The target is a bacterial IS200/IS605 family transposase.

Target sequence: MPVRIYAHLTWTTFARLPLIDASIAAFLEKFLGAECERQGTRMLAVEIVRDHVHLLIELPAAYNVPRLVQGLKGASARIANRDHIARHESLRWAQGYDLRSVGQRQLTTVEAYVRNQPAHHKGRGREGRESAPAEPVR

Starting minibinder sequence: DELERLHEEFFELIYTIDIDSKEDVARLKDVMKRMVEAAKKQGKKMKISVTLGRDDEGPYIEFVMSLHDLNQ

This is the structural model for those sequences.
Amino acid sequence: MPVRIYAHLTWTTFARLPLIDASIAAFLEKFLGAECERQGTRMLAVEIVRDHVHLLIELPAAYNVPRLVQGLKGASARIANRDHIARHESLRWAQGYDLRSVGQRQLTTVEAYVRNQPAHHKGRGREGRESAPAEPVR
Amino acid sequence: DELERLHEEFFELIYTIDIDSKEDVARLKDVMKRMVEAAKKQGKKMKISVTLGRDDEGPYIEFVMSLHDLNQ
């Protein structure tokens, strides 16, 4: 029977160097959401720390996960470097990724884990998405 | 490339598998084995684990997958 699959996707920076500062994290949060949308998948949650990224996504049936991962990682590094968002050190990802299925019963718990790190990368913009409209983002 | 096609085949199978079908389970094991082998040819290490089970809501499938450079 076809089912919906939720997945927790993670990948790291090259050599686990702490390449992701607040400016890069803010860019990634917007870019990764938009890229998931462009590729026809839903990004349910994202967590970005200094040396790796966590995504919680819903995978449609027969989806091309390698292509999604390539689009998320390849384009994000290229744009961050091209547009000087990565000002001090180039953003580079390690090859590879980790992907784990998330059962329906575990979905709320995993989503909470991903969302528990909002303050570490100037998370006001993310938090404001759930509050009253028209709040300026600082 | 072959590893990309195998990933697509793996996810298609995960979405359609009948966990009580010996043929489906054998196909899944074969795809997983071929994925590990294809990754190795590219200088990468792939680990795949799949759990097939049942609970109060019926059959379920869990997987863990990682792909990383073998690192010379």

Every structure here is computed, and every effect on binding is a model's judgment of the interface, not a measurement.

## Phe63 to asparagine

The binder's Phe63, on its second strand, rests against the target's Ile5, Leu99 and Ser101, and its backbone hydrogen-bonds to Ser101. Would p.Phe63Asn bind any differently from the reference, our best design so far and at present the starting sequence?

Yes, more weakly, by prediction. The model cannot place this mutant reliably, so there are no new contacts to read. A small polar amide is probably a poor substitute for a ring covering hydrophobic side chains.

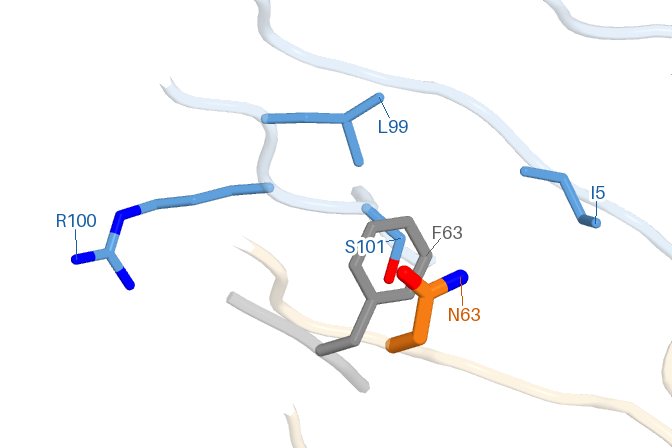
The p.Phe63Asn replacement near Ile5, Leu99 and Ser101, with the old side chain gray, the new one orange and target residues blue. Here and below, any dashes link polar atoms that lie close in one sampled model; the discussion ignores those that don't recur across predictions.

## Glu4 and Asp69

Consider p.Glu4Ser with p.Asp69Leu. The binder's Glu4, on its first helix, grazes the target's Pro66 and Gln70, while Asp69, on the second strand, leans on the target's Gln95. Does the pair raise, lower or preserve binding?

It preserves predicted binding, and the reference stays. Ser4 still brushes Pro66 and Leu69 still meets Gln95, so neither acid seems essential in this setting.

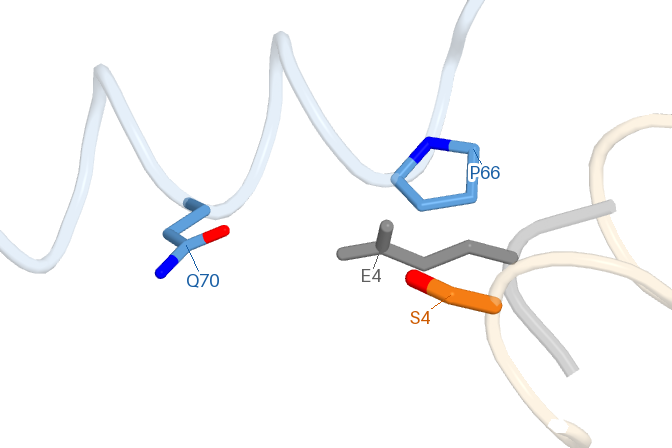
The p.Glu4Ser replacement beside the target's Pro66 and Gln70.

## Phe11 and Asp69

The binder's Phe11 reaches from the first helix to the target's Val65 and Leu99, and Asp69 touches Gln95. Weaker or stronger: the binder with p.Phe11Leu and p.Asp69Ala?

Neither, the model says, so we keep the reference. The binder shifts, leaving Leu11 in faint contact with the target's Leu59, Pro60, Tyr63 and Val65, while Ala69 keeps Gln95. The contacts don't explain why the looser fit costs nothing overall.

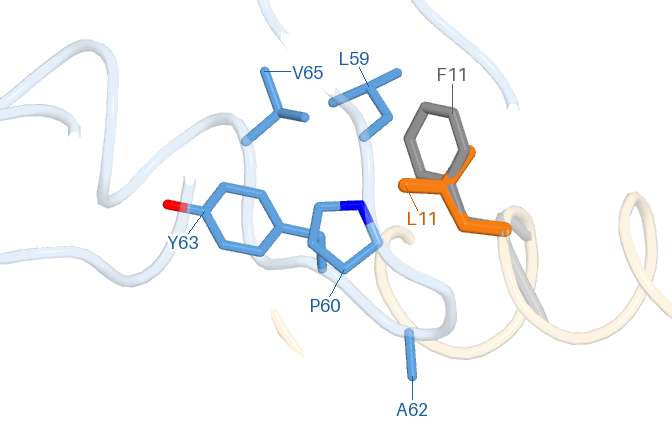
The p.Phe11Leu replacement near the target's Leu59, Pro60, Tyr63 and Val65, with the old binder overlaid on the new pose.

## Leu67 to isoleucine

The binder's Leu67 lies against the target's Tyr97, and their backbones hydrogen-bond as paired strands. Is p.Leu67Ile deleterious to binding?

No, it is predicted to be neutral, and is not kept. Ile67 makes the same contacts, as one might expect when the backbone supplies the hydrogen bonding and the side chain stays hydrophobic.

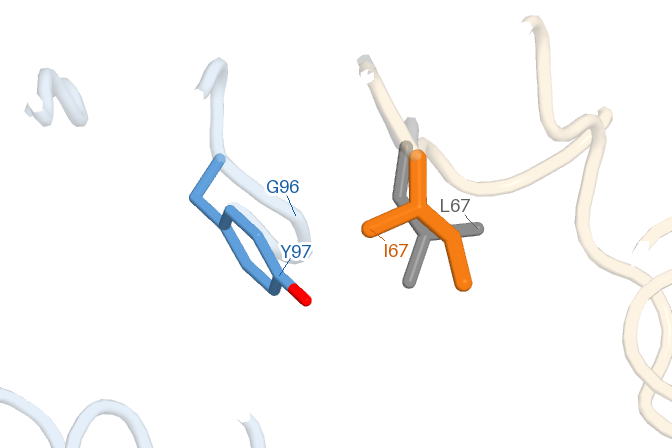
The p.Leu67Ile replacement beside the target's Gly96 and Tyr97.

## Ile14 and Leu67

The binder's Ile14, on the first helix, sits against the target's Ile5, and Leu67 pairs with Tyr97. Is it worth trying p.Ile14Leu with p.Leu67Phe?

Not for binding: no change is expected, and the reference stands. In a shifted pose, Phe67 keeps Tyr97 and adds the target's Gly96. Meanwhile Leu14 only skims Ile5, and the binder's Ser66 slips off the target's Asp98. Gains and losses may cancel.

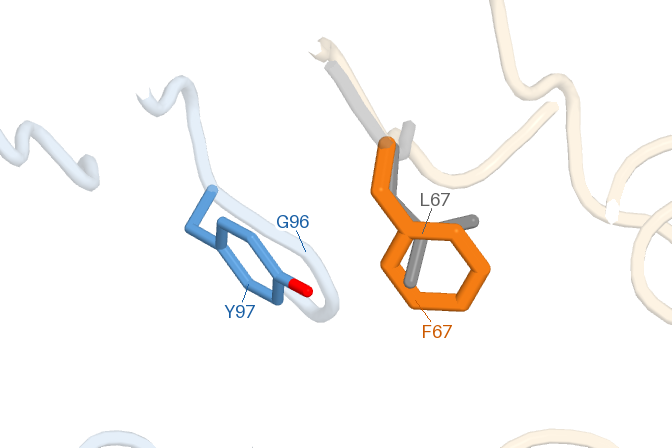
The p.Leu67Phe replacement by the target's Gly96 and Tyr97, with the old binder overlaid on the new pose.

## Ile61 and Met65

On the binder's second strand, Ile61 just reaches the target's Ser101, while Met65 touches Tyr97 and Leu99 and pairs with the Leu99 backbone. Would p.Ile61Val with p.Met65Ile change binding?

Yes, it is predicted to be stronger, and this mutant becomes the reference. Val61 has no lasting target contact. Ile65 keeps Leu99 but gives up Tyr97, and the binder's Ser66 now hydrogen-bonds to the target's Asp98. Beta-branched residues favor strands and may steady this edge, though neither replacement can be credited alone.

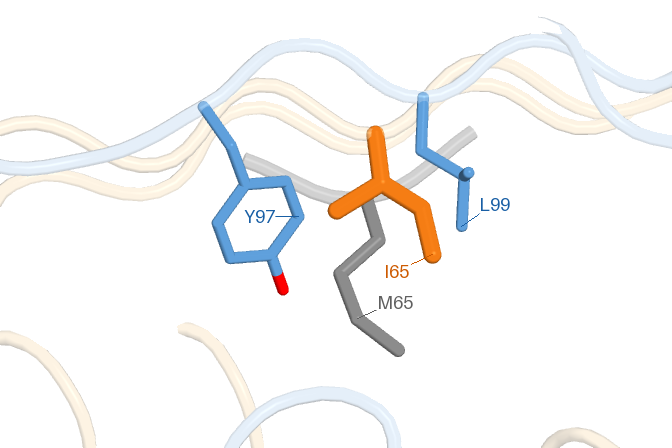
The p.Met65Ile replacement beside the target's Tyr97 and Leu99.

## Ile14 to tryptophan

Consider p.Ile14Trp. In the new reference, the binder's Ile14 only lightly touches the target's Ile5. Does a large ring raise, lower or preserve binding?

It lowers predicted binding and is dropped. Trp14 contacts both Ile5 and the target's Ser101, while the binder's Tyr15 loses a hydrogen bond to the target's Val3 backbone. Since leucine was tolerated in a double mutant, the indole may simply be too bulky.

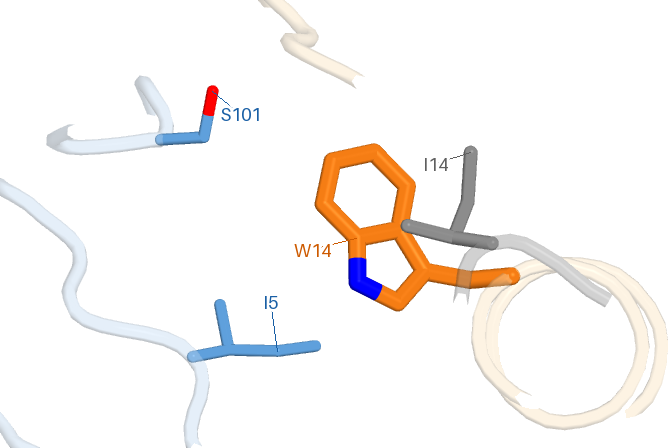
The p.Ile14Trp replacement near the target's Ile5 and Ser101.

## Ser66 to valine

The binder's Ser66 hydrogen-bonds to the target's Asp98. Weaker or stronger: the binder with p.Ser66Val?

Neither, as modelled, so serine stays. Valine has no hydroxyl and simply rests on Asp98. The binder's Ile65 and Gln72 pick up the target's Tyr97 and Gln95, respectively, while its Glu57 loses a salt bridge to the target's Arg105. The trade looks even.

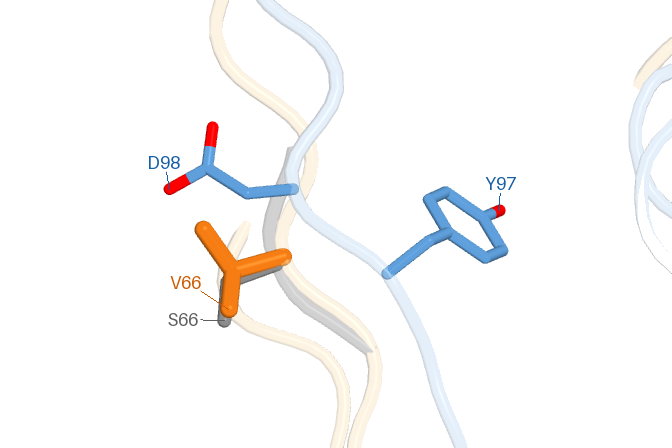
The p.Ser66Val replacement beside the target's Tyr97 and Asp98.

## Glu4 to methionine

The binder's Glu4 now sits against the target's Pro66. Is p.Glu4Met deleterious to binding?

No, the prediction is neutral, and glutamate stays. Met4 keeps the Pro66 contact, which a flexible chain can plausibly make without a charge. The binder's Tyr15 also trades its hydrogen bond to the target's Val3 backbone for one to Pro60, and gains contact with Ala62.

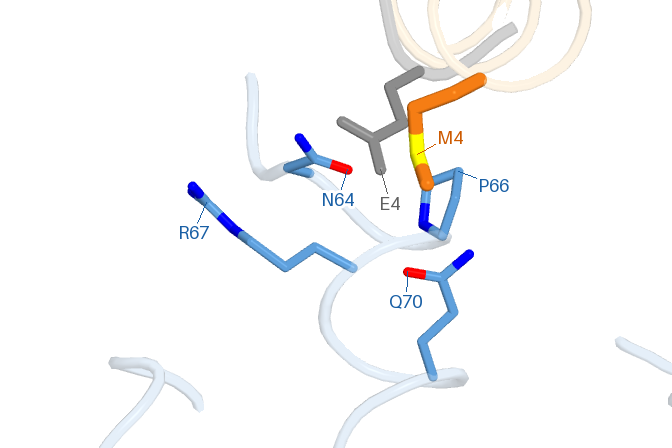
The p.Glu4Met replacement near the target's Asn64, Pro66, Arg67 and Gln70.

## His7 to phenylalanine

The binder's His7, on the first helix, touches the target's Pro66 and hydrogen-bonds to Tyr97. Is p.His7Phe worth it?

Probably, yes. A large gain in binding is predicted, and this mutant becomes the reference. Phe7 gives up the hydrogen bond but covers both Val65 and Pro66 on the target, and the binder's Glu12 gains contact with the target's Ala62. This nonpolar patch likely suits a hydrophobic ring better than a polar one.

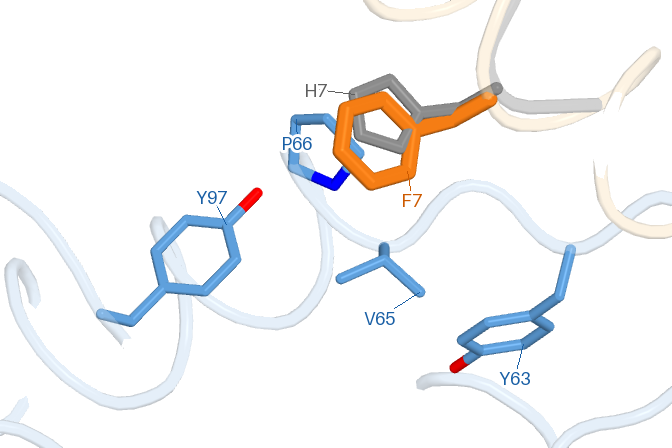
The p.His7Phe replacement among the target's Tyr63, Val65, Pro66 and Tyr97.

## Phe63 to tryptophan

The binder's Phe63 contacts the target's Ile5, Leu99, Arg100 and Ser101. Would p.Phe63Trp bind any differently from the reference?

Yes, more weakly in the model, so phenylalanine stays. Trp63 keeps the hydrogen bonds to Ser101 but exchanges Ile5 for the target's Ala7. The binder's Phe11 moves from Leu59 and Leu99 onto Ile5, which Ile14 loses. With asparagine also disfavored, the site seems to want a hydrophobic ring of moderate size.

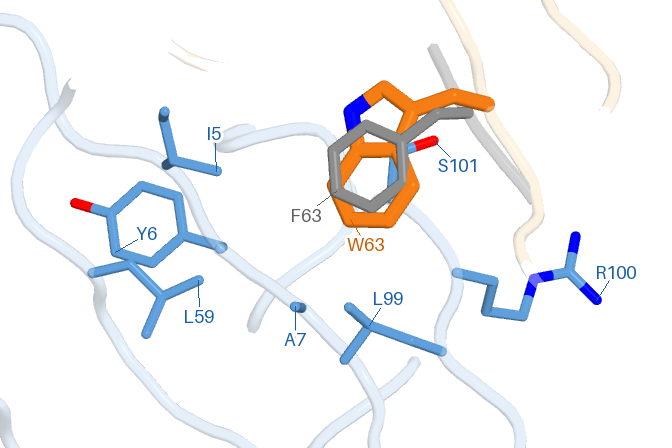
The p.Phe63Trp replacement among the target's Ile5, Ala7, Leu99, Arg100 and Ser101.

## Glu4 to lysine

Consider p.Glu4Lys. In the current reference, the binder's Glu4 touches the target's Asn64 and Pro66 and forms a salt bridge with Arg67. Does the replacement raise, lower or preserve binding?

It lowers predicted binding sharply and is discarded. Lys4 keeps Asn64 and Pro66 but loses the salt bridge. Elsewhere, the binder's Phe11 loses Leu99, and its Leu28, Lys29 and Met32 meet Val137 near the target's C-terminus. Uncharged serine and methionine were tolerated in earlier designs, so repulsion from Arg67 is a likelier cause than loss of the acid alone.

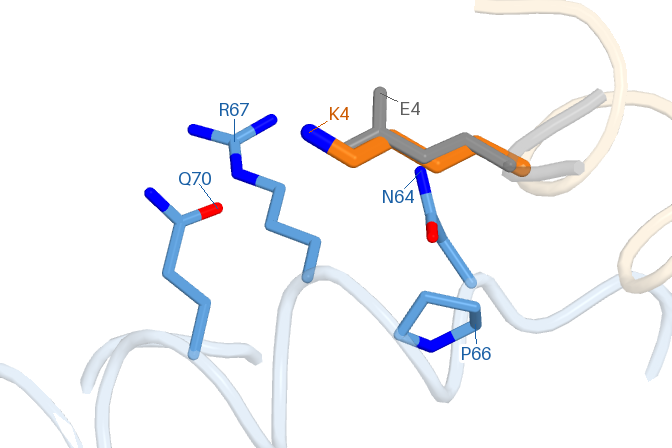
The p.Glu4Lys replacement near the target's Asn64, Pro66 and Arg67.

## Tyr15 to tryptophan

The binder's Tyr15, on the first helix, nestles among the target's Arg4, Ile5, Pro60 and Ala61 and hydrogen-bonds to the backbones of Ile5 and Leu59. Weaker or stronger: the binder with p.Tyr15Trp?

Much weaker, by prediction, and the reference holds. The pose shifts, and Trp15 lies against the target's Pro2, Val3, Ile5 and Ala61 without those hydrogen bonds. An indole probably cannot put a polar group where tyrosine puts its hydroxyl.

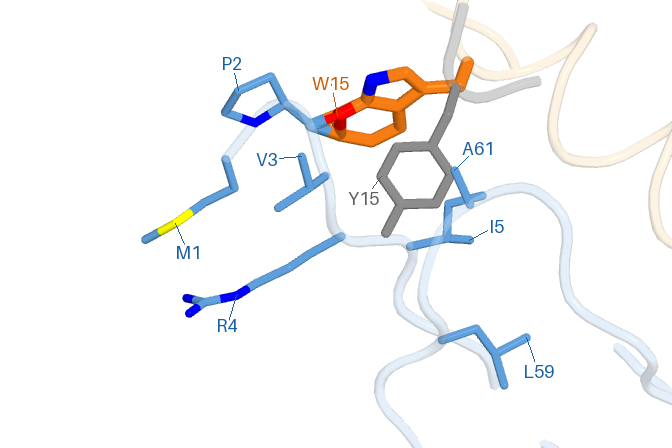
The p.Tyr15Trp replacement near the target's Pro2, Val3, Ile5, Leu59 and Ala61.

## Asp69 to proline

The binder's Asp69 touches the target's Gln95 at the end of the paired strands. Is p.Asp69Pro deleterious to binding?

No, it is predicted to be advantageous, and this mutant becomes the reference. Pro69 keeps Gln95, and the binder's neighboring His68 gains the target's Gly96. Leucine and alanine brought no gain in their double mutants, which suggests that proline helps by restraining the backbone more than by removing a charge.

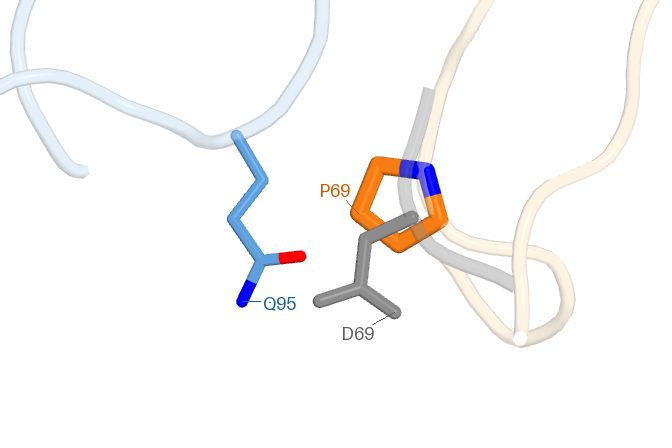
The p.Asp69Pro replacement beside the target's Gln95.

## Tyr15 to phenylalanine

In this reference, the binder's Tyr15 still hydrogen-bonds to the target's Ile5 and Leu59 backbones and touches Ile5, Pro60 and Ala61. Is p.Tyr15Phe worth it?

Probably not: binding is predicted to fall steeply, so tyrosine stays. The binder shifts, and Phe15 contacts only the target's Val3 and Ala61. The residues differ by just a hydroxyl, which points to that group's hydrogen bonds as the anchor.

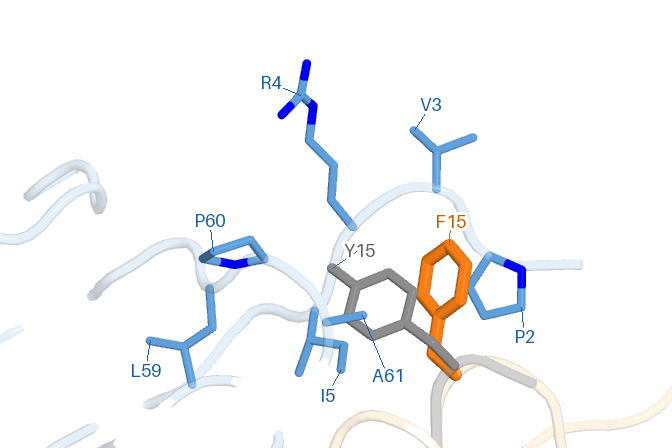
The p.Tyr15Phe replacement near the target's Val3, Ile5, Leu59, Pro60 and Ala61.

## Tyr15 to lysine

Would p.Tyr15Lys, which puts a flexible amine where the binder's tyrosine bonds to the target's Ile5 and Leu59, change binding?

Yes, the model expects weaker binding, and the reference is unchanged. Lys15 touches only the target's Ala61. Although lysine can donate hydrogen bonds, it makes neither of tyrosine's, perhaps because no rigid ring aims it. A new salt bridge from the binder's Asp56 to the target's Arg105 does not make up the difference.

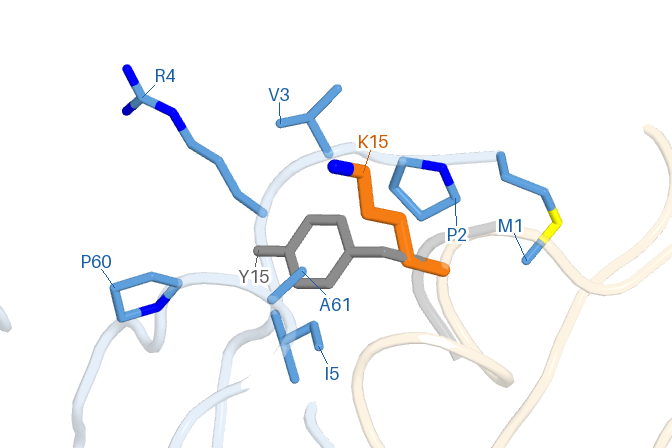
The p.Tyr15Lys replacement near the target's Ile5, Pro60 and Ala61.

## Tyr15 to methionine

Consider p.Tyr15Met, which removes both the ring touching the target's Pro60 and the hydroxyl bonded to Ile5 and Leu59. Does it raise, lower or preserve binding?

It lowers computed binding and is set aside. In a shifted pose, Met15 touches the target's Val3, Ile5 and Ala61, but hydrophobic contact apparently cannot replace the hydrogen bonds. The contacts leave unclear why methionine and lysine cost less than the aromatic replacements.

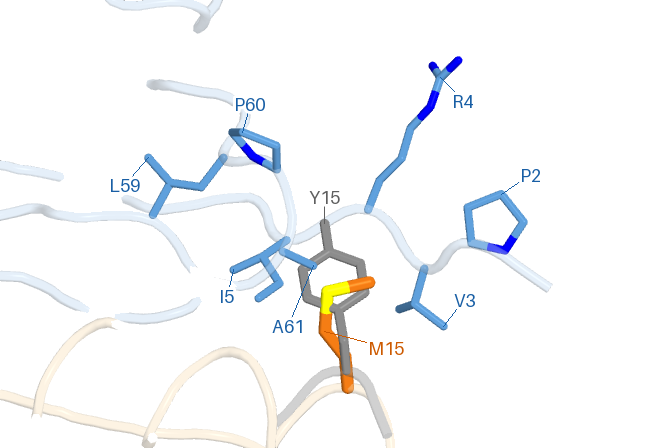
The p.Tyr15Met replacement near the target's Val3, Ile5, Leu59 and Ala61.

## Ile65 to phenylalanine

The binder's Ile65 meets the target's Leu99 through both backbone and side chain. Weaker or stronger: the binder with p.Ile65Phe?

Weaker, the model predicts, so isoleucine stays. Phe65 makes the same contacts, which leaves the loss unexplained. A compact, branched side chain may just fit this strand better.

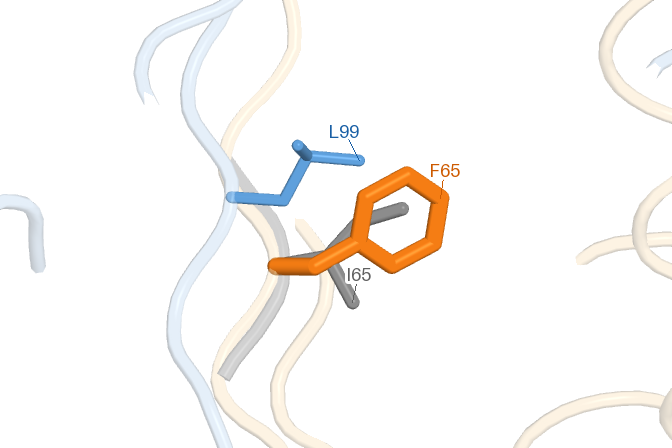
The p.Ile65Phe replacement beside the target's Leu99.

## Glu4 and Glu62

The binder's Glu4 touches the target's Asn64 and Pro66, and its Glu62, on the second strand, grazes Ser101. Is p.Glu4Leu with p.Glu62His deleterious to binding?

Yes, strongly so in the prediction, and neither is kept. Leu4 retains its neighbors, His62 hydrogen-bonds to Ser101, and the binder's Glu8 gains a hydrogen bond to Asn64. These contacts don't account for the drop. Losing acids near an arginine-bearing surface might matter, but the replacements cannot be separated.

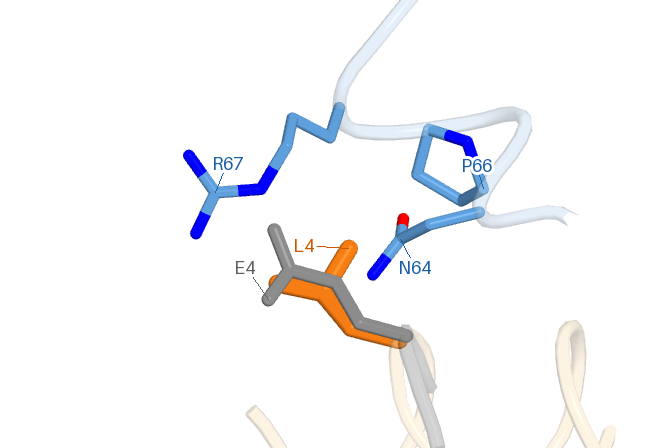
The p.Glu4Leu replacement near the target's Asn64, Pro66 and Arg67.

## What the target wants

The best design carries p.His7Phe, p.Ile61Val, p.Met65Ile and p.Asp69Pro. It is predicted to bind far better than the start, with a confidently modelled interface.

Final sequence: DELERLFEEFFELIYTIDIDSKEDVARLKDVMKRMVEAAKKQGKKMKISVTLGRDDEGPYVEFVISLHPLNQ

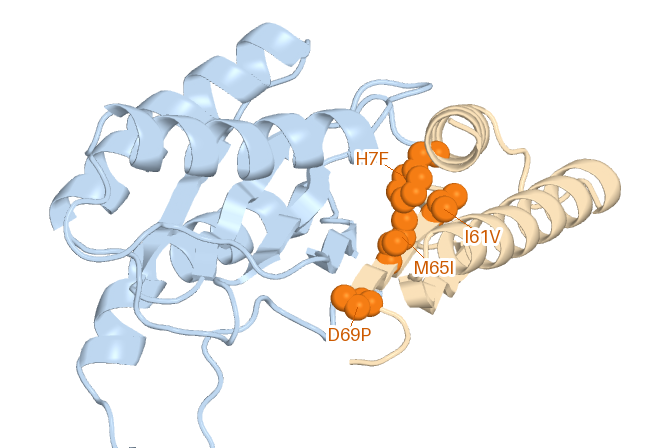
The whole final complex, with the target pale blue, the binder pale orange and the changed side chains as orange spheres.

The predictions favor a binder that grips with a helix and a strand. On the helix, they favor Phe7 over the target's Val65 and Pro66, a modest aliphatic residue at 14 beside Ile5, and above all Tyr15, whose hydroxyl reaches the Ile5 and Leu59 backbones. The binder's Phe11 adds hydrophobic contact, though leucine is tolerated there in a double mutant.

On the strand, they favor backbone pairing from binder positions 63, 65 and 67 to the target's Ser101, Leu99 and Tyr97. The preferred side chains are phenylalanine at 63, isoleucine at 65 (introduced together with Val61) and proline at 69 to finish the strand. Position 66 accepts serine or valine, and 67 accepts several hydrophobic residues.

The predictions argue against replacing the binder's Tyr15, against a positive charge at 4 near the target's Arg67, and against pairing Leu4 with His62. They also disfavor a small polar residue at 63 and extra bulk at 14, 63 or 65.